Nanobody design against a Sphingomonadales PH domain-containing protein

Target sequence: MSAREVLFVGDEKAGKEIADFVSTLLLEGEQVVIATKGIRDGCAFTNRRILIVNKQGLTGKKVEVLSIALRSITAFSVENSGTFDLDAELKVYGSGFNLVEMKFTKGYKLKPVADLLAQAIL

Starting nanobody: QVQLVESGGGLVQAGGSLRLSCAASGFTDPVLVMAWYRQAPGKEREWVAAISVADGSTRYADSVKGRFTISRDNAKNTVYLQMNSLKPEDTAVYYCNVQTRKSPNIYTFYWGQGTQVTVSA

Predicted starting complex, target first:
Amino acid sequence: MSAREVLFVGDEKAGKEIADFVSTLLLEGEQVVIATKGIRDGCAFTNRRILIVNKQGLTGKKVEVLSIALRSITAFSVENSGTFDLDAELKVYGSGFNLVEMKFTKGYKLKPVADLLAQAIL
Amino acid sequence: QVQLVESGGGLVQAGGSLRLSCAASGFTDPVLVMAWYRQAPGKEREWVAAISVADGSTRYADSVKGRFTISRDNAKNTVYLQMNSLKPEDTAVYYCNVQTRKSPNIYTFYWGQGTQVTVSA
């Protein structure tokens, strides 16, 4: 799996649609901890994996969901750009993929995501 | 190519029943789940019911438990939604959904065009 960029993930309040969307994929004992939605993409962080939702084509009638096991993650980074209209950026590295880059809208609180990832890889 | 053909929508009075059907074909990847979603005007799409292809187990949203039944015809790869005791809040476009496993880490969801269900008071 080559490097993948996920653009512009929205705030937590927009995420209920994404959490409902992935609910049929959840395993026993798995629950969504954090979900967020962008224009074409979304993601759900569960207690076991990251589920990245990507609409395909113009109509959105085909949607791809990428499943990244938390145990496959080896490193992550969190970055703020340091200007007034900031996007926050999360990069995740791991086995079986090179890089997934997630950009979050201004004001998104990344600490819960970072804590989830830190607990998973430590 | 993947085709999802929905039927069975319409206008019905509260307390009535409808049965939705979705004929699914053209899949090259294993089908894991067949499901129904709905979207009311001004609201986000929400999950309604799902059936696992492997073991036939079913799950339902709390708002429809006891009133709706999802079932499947194994021989024809068709999924049904029997909707009983319909309420005006069940008014929505109902979408057939098929979920396949393209690879160990990738699922693909396919959507139908939707069928309108309107429940009058």

However plausible they look, the structures and binding effects described here are computed predictions, not measurements.

Trial 1. The swap p.Val33Glu puts an acid in CDR1, where valine only grazes target Thr24. It is predicted to weaken binding greatly. No reliable pose emerges for the variant, but a charged group may be hard to accommodate here if it loses water without gaining a partner.

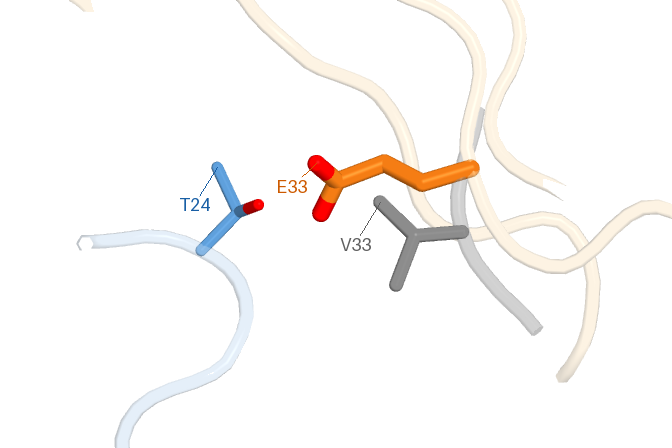
Binder swap p.Val33Glu beside target Thr24, with the old side chain gray, the new one orange and target residues blue. Throughout, dashed lines are the polar contacts of just the one model drawn; a bond that most other predictions lack is treated as absent in the text.

Trial 2. In CDR3, p.Asn105Phe replaces an asparagine that pairs backbone to backbone with target Ser67 and also hydrogen-bonds to that backbone through its side chain. The variant is predicted to bind worse than the starting design. Phenylalanine keeps the backbone pairing and rests against target Met1, which apparently does not make up for losing the small polar amide.

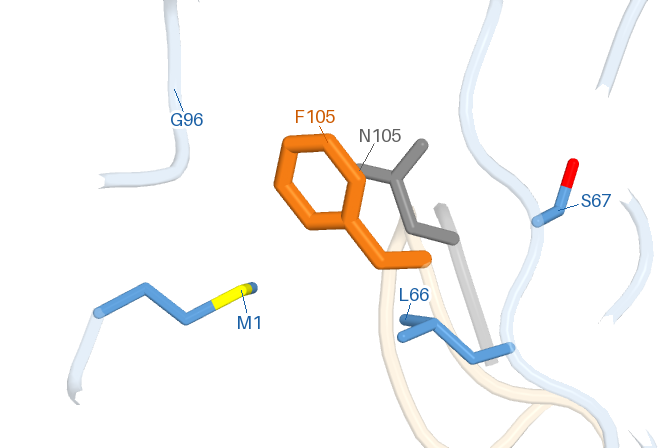
Binder swap p.Asn105Phe with target Met1, Leu66, Ser67 and Gly96.

Trial 3. The swap p.Asn105Val exchanges the same partner of target Ser67 for a short, branched hydrophobe. This is predicted to be damaging. The variant cannot be placed with confidence; as with phenylalanine, a nonpolar side chain may be a poor match for the target's exposed backbone.

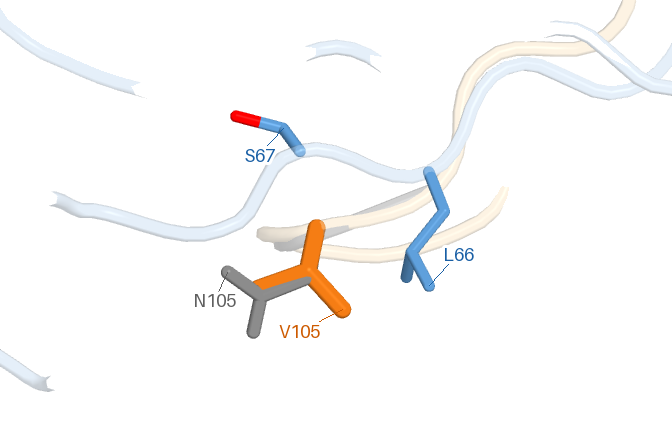
Binder swap p.Asn105Val near target Leu66 and Ser67.

Trial 4. Two swaps come together: p.Arg59Ile in CDR2, where arginine hydrogen-bonds to the backbone of target Ser23, and p.Tyr110Arg in CDR3, where tyrosine lies against target Lys62. The pair is predicted to bind far worse and yields no dependable pose. Isoleucine cannot make the side-chain hydrogen bond, and the new arginine might repel the lysine, but the two effects cannot be separated.

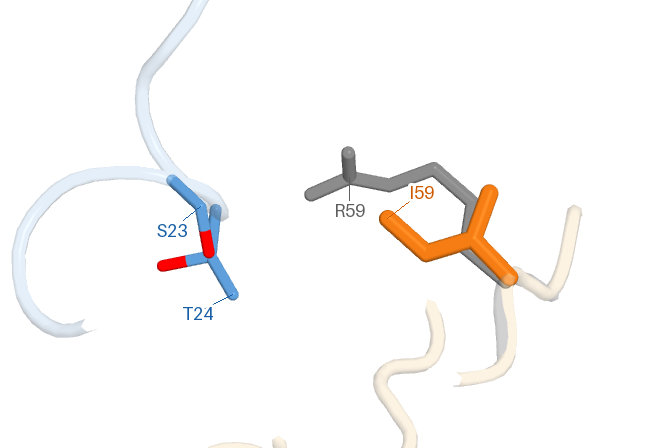
Binder swap p.Arg59Ile, laid onto the earlier design's pose, with target Ser23 and Thr24.

Trial 5. The CDR3 swap p.Tyr107Leu replaces a tyrosine that touches target Leu25, Val65 and Ser67, hydrogen-bonds to target Arg49 and pairs with the Val65 backbone. Binding is predicted to weaken. Leucine retains only the backbone pairing. Binder Ile106 and Phe109 gain contacts with target Leu66 and Val63, respectively, but binder Tyr37, Arg59 and Gln99 lose their hydrogen bonds to the target helix. The tyrosine probably helps seat the nanobody across both helix and strand.

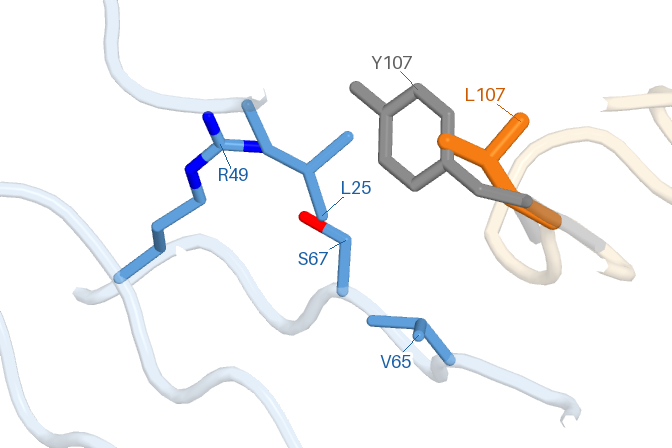
Binder swap p.Tyr107Leu among target Leu25, Arg49, Val65 and Ser67.

Trial 6. On its own, p.Arg59Asp reverses the charge of the CDR2 residue that bonds to the backbone of target Ser23. The swap is predicted to be severely damaging, and the complex is left uncertain. Aspartate is short and cannot donate a hydrogen bond to a backbone carbonyl, so it likely offers no substitute for arginine.

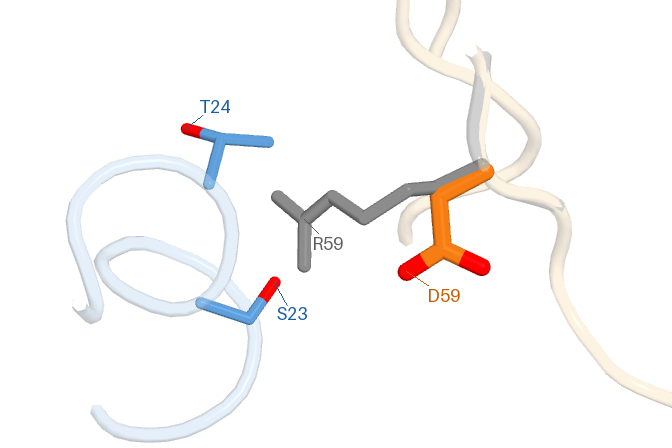
Binder swap p.Arg59Asp, overlaid on the earlier design's pose, with target Ser23 and Thr24.

Trial 7. The swaps p.Val33Thr and p.Phe109Tyr each introduce a hydroxyl. Binder Val33 brushes target Thr24, while Phe109 in CDR3 nestles among target Phe21, Leu25 and Val65 and pairs with the backbone of target Val63. Together they are predicted to weaken binding sharply. No convincing pose results. Burying a hydroxyl in that hydrophobic patch could be costly, though either swap may be responsible.

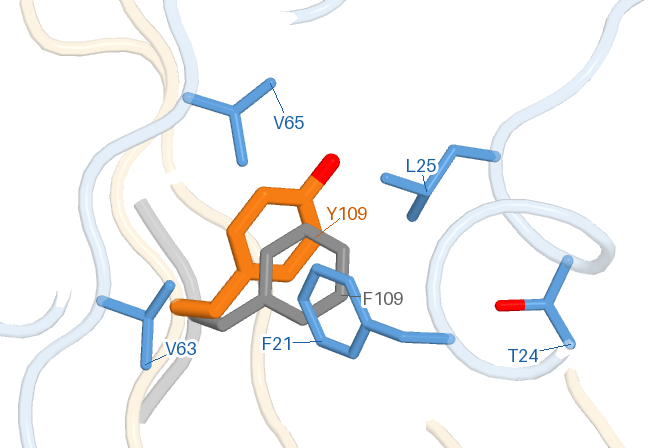
Binder swap p.Phe109Tyr with target Phe21, Thr24, Leu25, Val63 and Val65.

Trial 8. Within CDR3, p.Phe109Val shrinks the side chain facing target Phe21, Leu25 and Val65, while p.Tyr110Trp enlarges the ring beside target Lys62. This variant is predicted to bind much worse. Its contacts are unresolved: valine may underfill the patch, tryptophan may crowd its neighbours, or both.

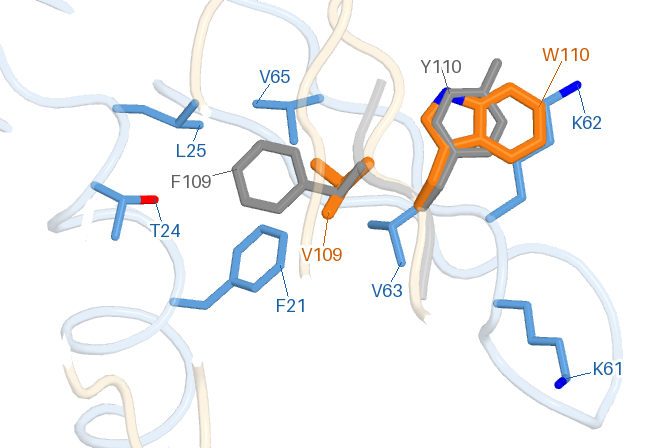
Binder swaps p.Phe109Val and p.Tyr110Trp with target Phe21, Leu25, Lys62, Val65 and nearby residues.

Trial 9. The swap p.Ile106Arg changes a CDR3 residue lying against target Glu64, and p.Phe109Ile changes the ring among target Phe21, Leu25 and Val65. The combination is predicted to strengthen binding, and both swaps enter the best design so far. Binder Ile109 still touches target Phe21 and Val65 and pairs with Val63, while binder Gln99 now meets target Leu25. Binder Arg106 sits near the like-charged target Arg4, and binder Asn105 loses its side-chain bond to target Ser67. Isoleucine may fit the patch better, but the contacts do not clearly explain the gain, and neither swap can be credited alone.

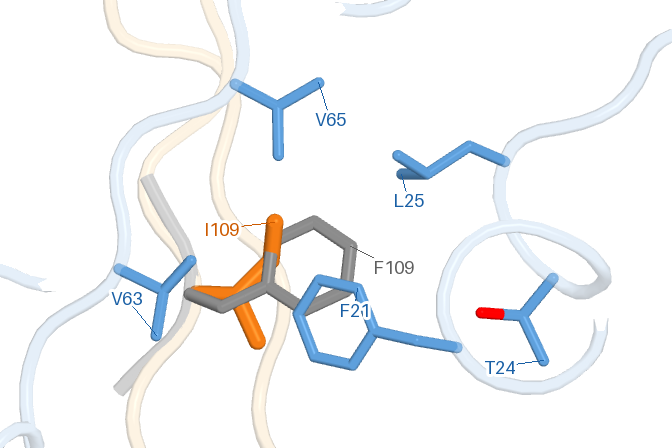
Binder swap p.Phe109Ile with target Phe21, Thr24, Leu25, Val63 and Val65.

Trial 10. Here p.Arg59Asn accompanies p.Tyr110Leu. In the best design so far, the arginine only skims target Ser23 and Thr24, and the tyrosine rests against target Lys62. The pair is predicted to be highly damaging, with no trustworthy pose. The cause could be the shorter reach in CDR2, the loss of a flat ring alongside the lysine, or both.

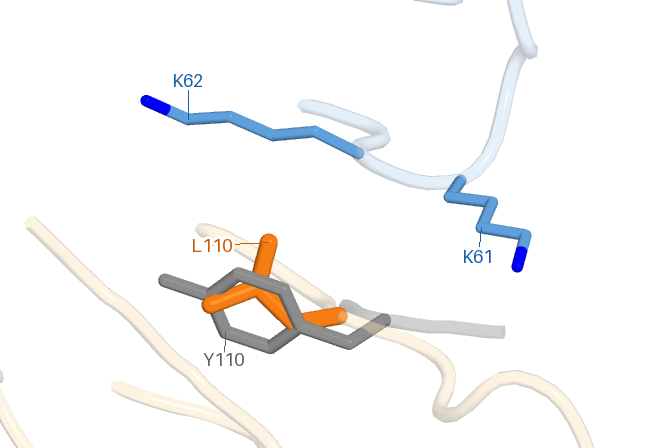
Binder swap p.Tyr110Leu beside target Lys61 and Lys62.

Trial 11. The swap p.Val33Ile adds a carbon to the CDR1 side chain at the edge of target Thr24. It is predicted to be tolerated, leaving binding about the same, and is not carried forward. Isoleucine makes the same marginal contact, which suggests that it preserves the site's nonpolar character without adding useful packing.

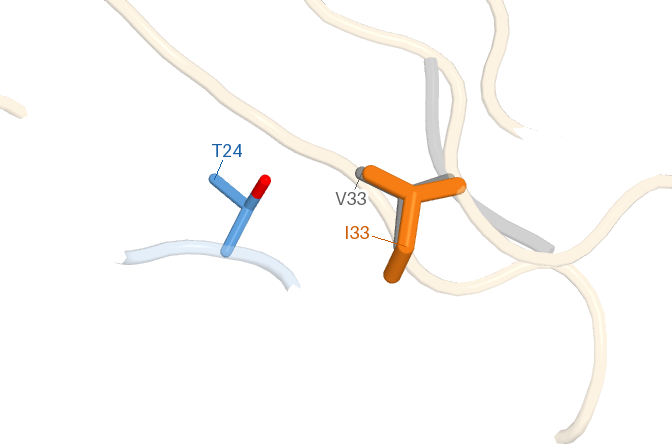
Binder swap p.Val33Ile next to target Thr24.

Trial 12. In CDR3, p.Asn105Gly removes the side chain from the backbone partner of target Ser67, and p.Arg106Ile restores isoleucine where arginine lies near target Arg4. The variant is predicted to bind far worse, and its placement is unclear. Glycine may make the paired segment too flexible, although the reversion could also contribute.

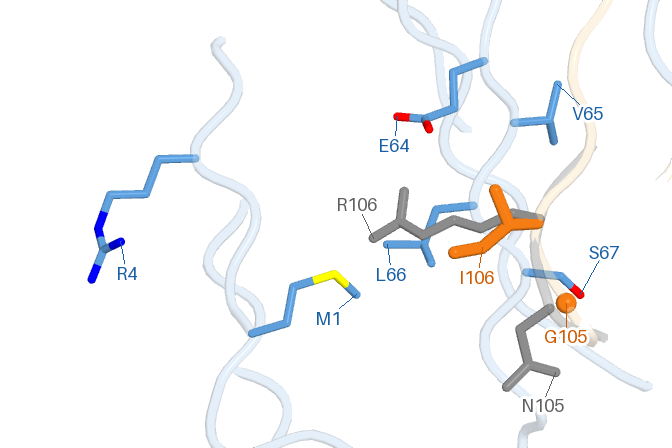
Binder swaps p.Asn105Gly and p.Arg106Ile with target Met1, Arg4 and Glu64 through Ser67.

Trial 13. The swap p.Ser52Tyr places a large aromatic residue in CDR2, where serine has no consistent contact with the target. It is predicted to be advantageous and joins the best design so far. Tyrosine lies against target Thr24 and hydrogen-bonds to its backbone, probably spanning a gap that serine is too short to cross.

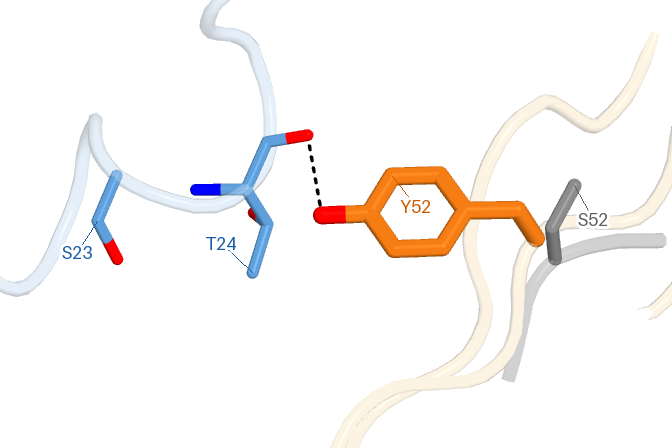
Binder swap p.Ser52Tyr near target Ser23 and Thr24.

Trial 14. With p.Arg106Phe, an aromatic ring replaces the CDR3 arginine, which now leans on target Leu66. The swap is predicted to weaken binding. Phenylalanine touches both target Glu64 and Leu66, and binder Asn105 regains its side-chain bond to target Ser67, so the contacts do not explain the loss. A flexible, charged residue may simply suit this position better.

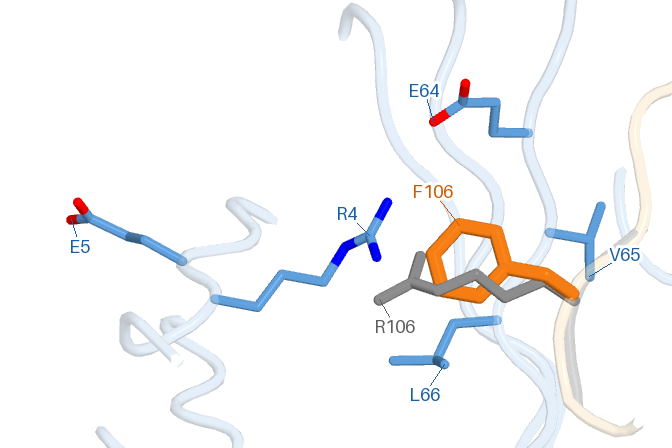
Binder swap p.Arg106Phe with target Arg4, Glu5, Glu64, Val65 and Leu66.

Trial 15. The swap p.Arg59Ser shortens the CDR2 residue that, in the best design so far, again hydrogen-bonds to the backbone of target Ser23. Binding is predicted to weaken greatly, and no reliable pose is found. Since neutral serine fares badly just as aspartate does, the likely problem is losing arginine's reach or positive charge, and not merely introducing an acid.

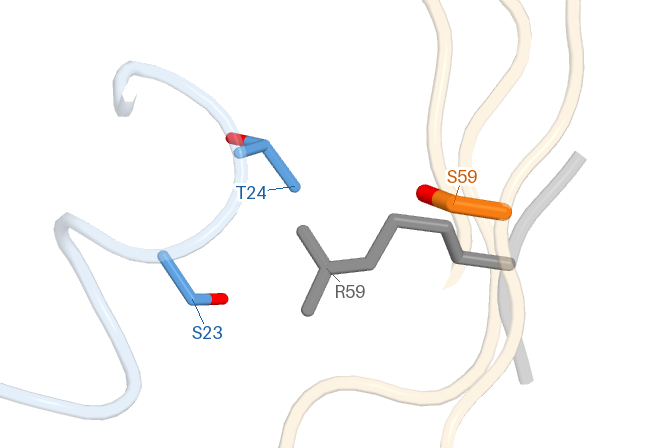
Binder swap p.Arg59Ser beside target Ser23 and Thr24.

The best design overall comes from trial 13 and carries p.Ser52Tyr, p.Ile106Arg and p.Phe109Ile. It is predicted to bind far better than the starting nanobody, with moderate confidence in the modelled interface.

Final sequence: QVQLVESGGGLVQAGGSLRLSCAASGFTDPVLVMAWYRQAPGKEREWVAAIYVADGSTRYADSVKGRFTISRDNAKNTVYLQMNSLKPEDTAVYYCNVQTRKSPNRYTIYWGQGTQVTVSA

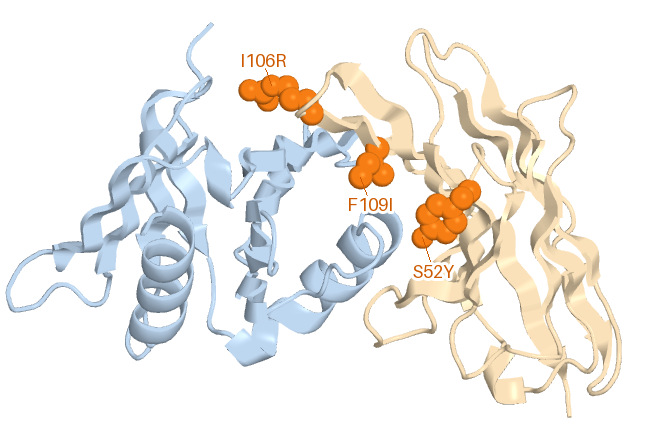
The whole final complex, with the target pale blue, the binder pale orange and the changed binder side chains Tyr52, Arg106 and Ile109 as orange spheres.

The predictions favor a binder that pairs with the target's strand while covering the neighbouring helix. Binder Asn105, Tyr107, Ile109 and Trp111 form backbone hydrogen bonds with target Ser67, Val65, Val63 and Lys61, respectively. Along this stretch, the preferred side chains are a small polar asparagine at 105 and a tyrosine at 107, whose ring meets target Leu25 and Val65 while its hydroxyl can reach target Arg49. Arginine at 106 and hydrophobic isoleucine at 109, against target Phe21, are favored as a pair.

At the helix, the predictions favor long hydrogen-bond donors: binder Arg59 for the backbone of target Ser23, and binder Tyr52 for that of Thr24. Binder position 33 accepts valine or isoleucine. Binder Tyr37, Trp47 and Gln99 also meet the helix, and binder Lys102 forms a salt bridge with target Glu64, but these positions remain untested.

The predictions argue against an acid at binder position 33, short residues at 59, hydrophobes at 105, phenylalanine at 106 and leucine at 107. Glycine at 105, tyrosine or valine at 109 and replacements for Tyr110 appear only in double swaps predicted to be damaging, so the case against each is less certain.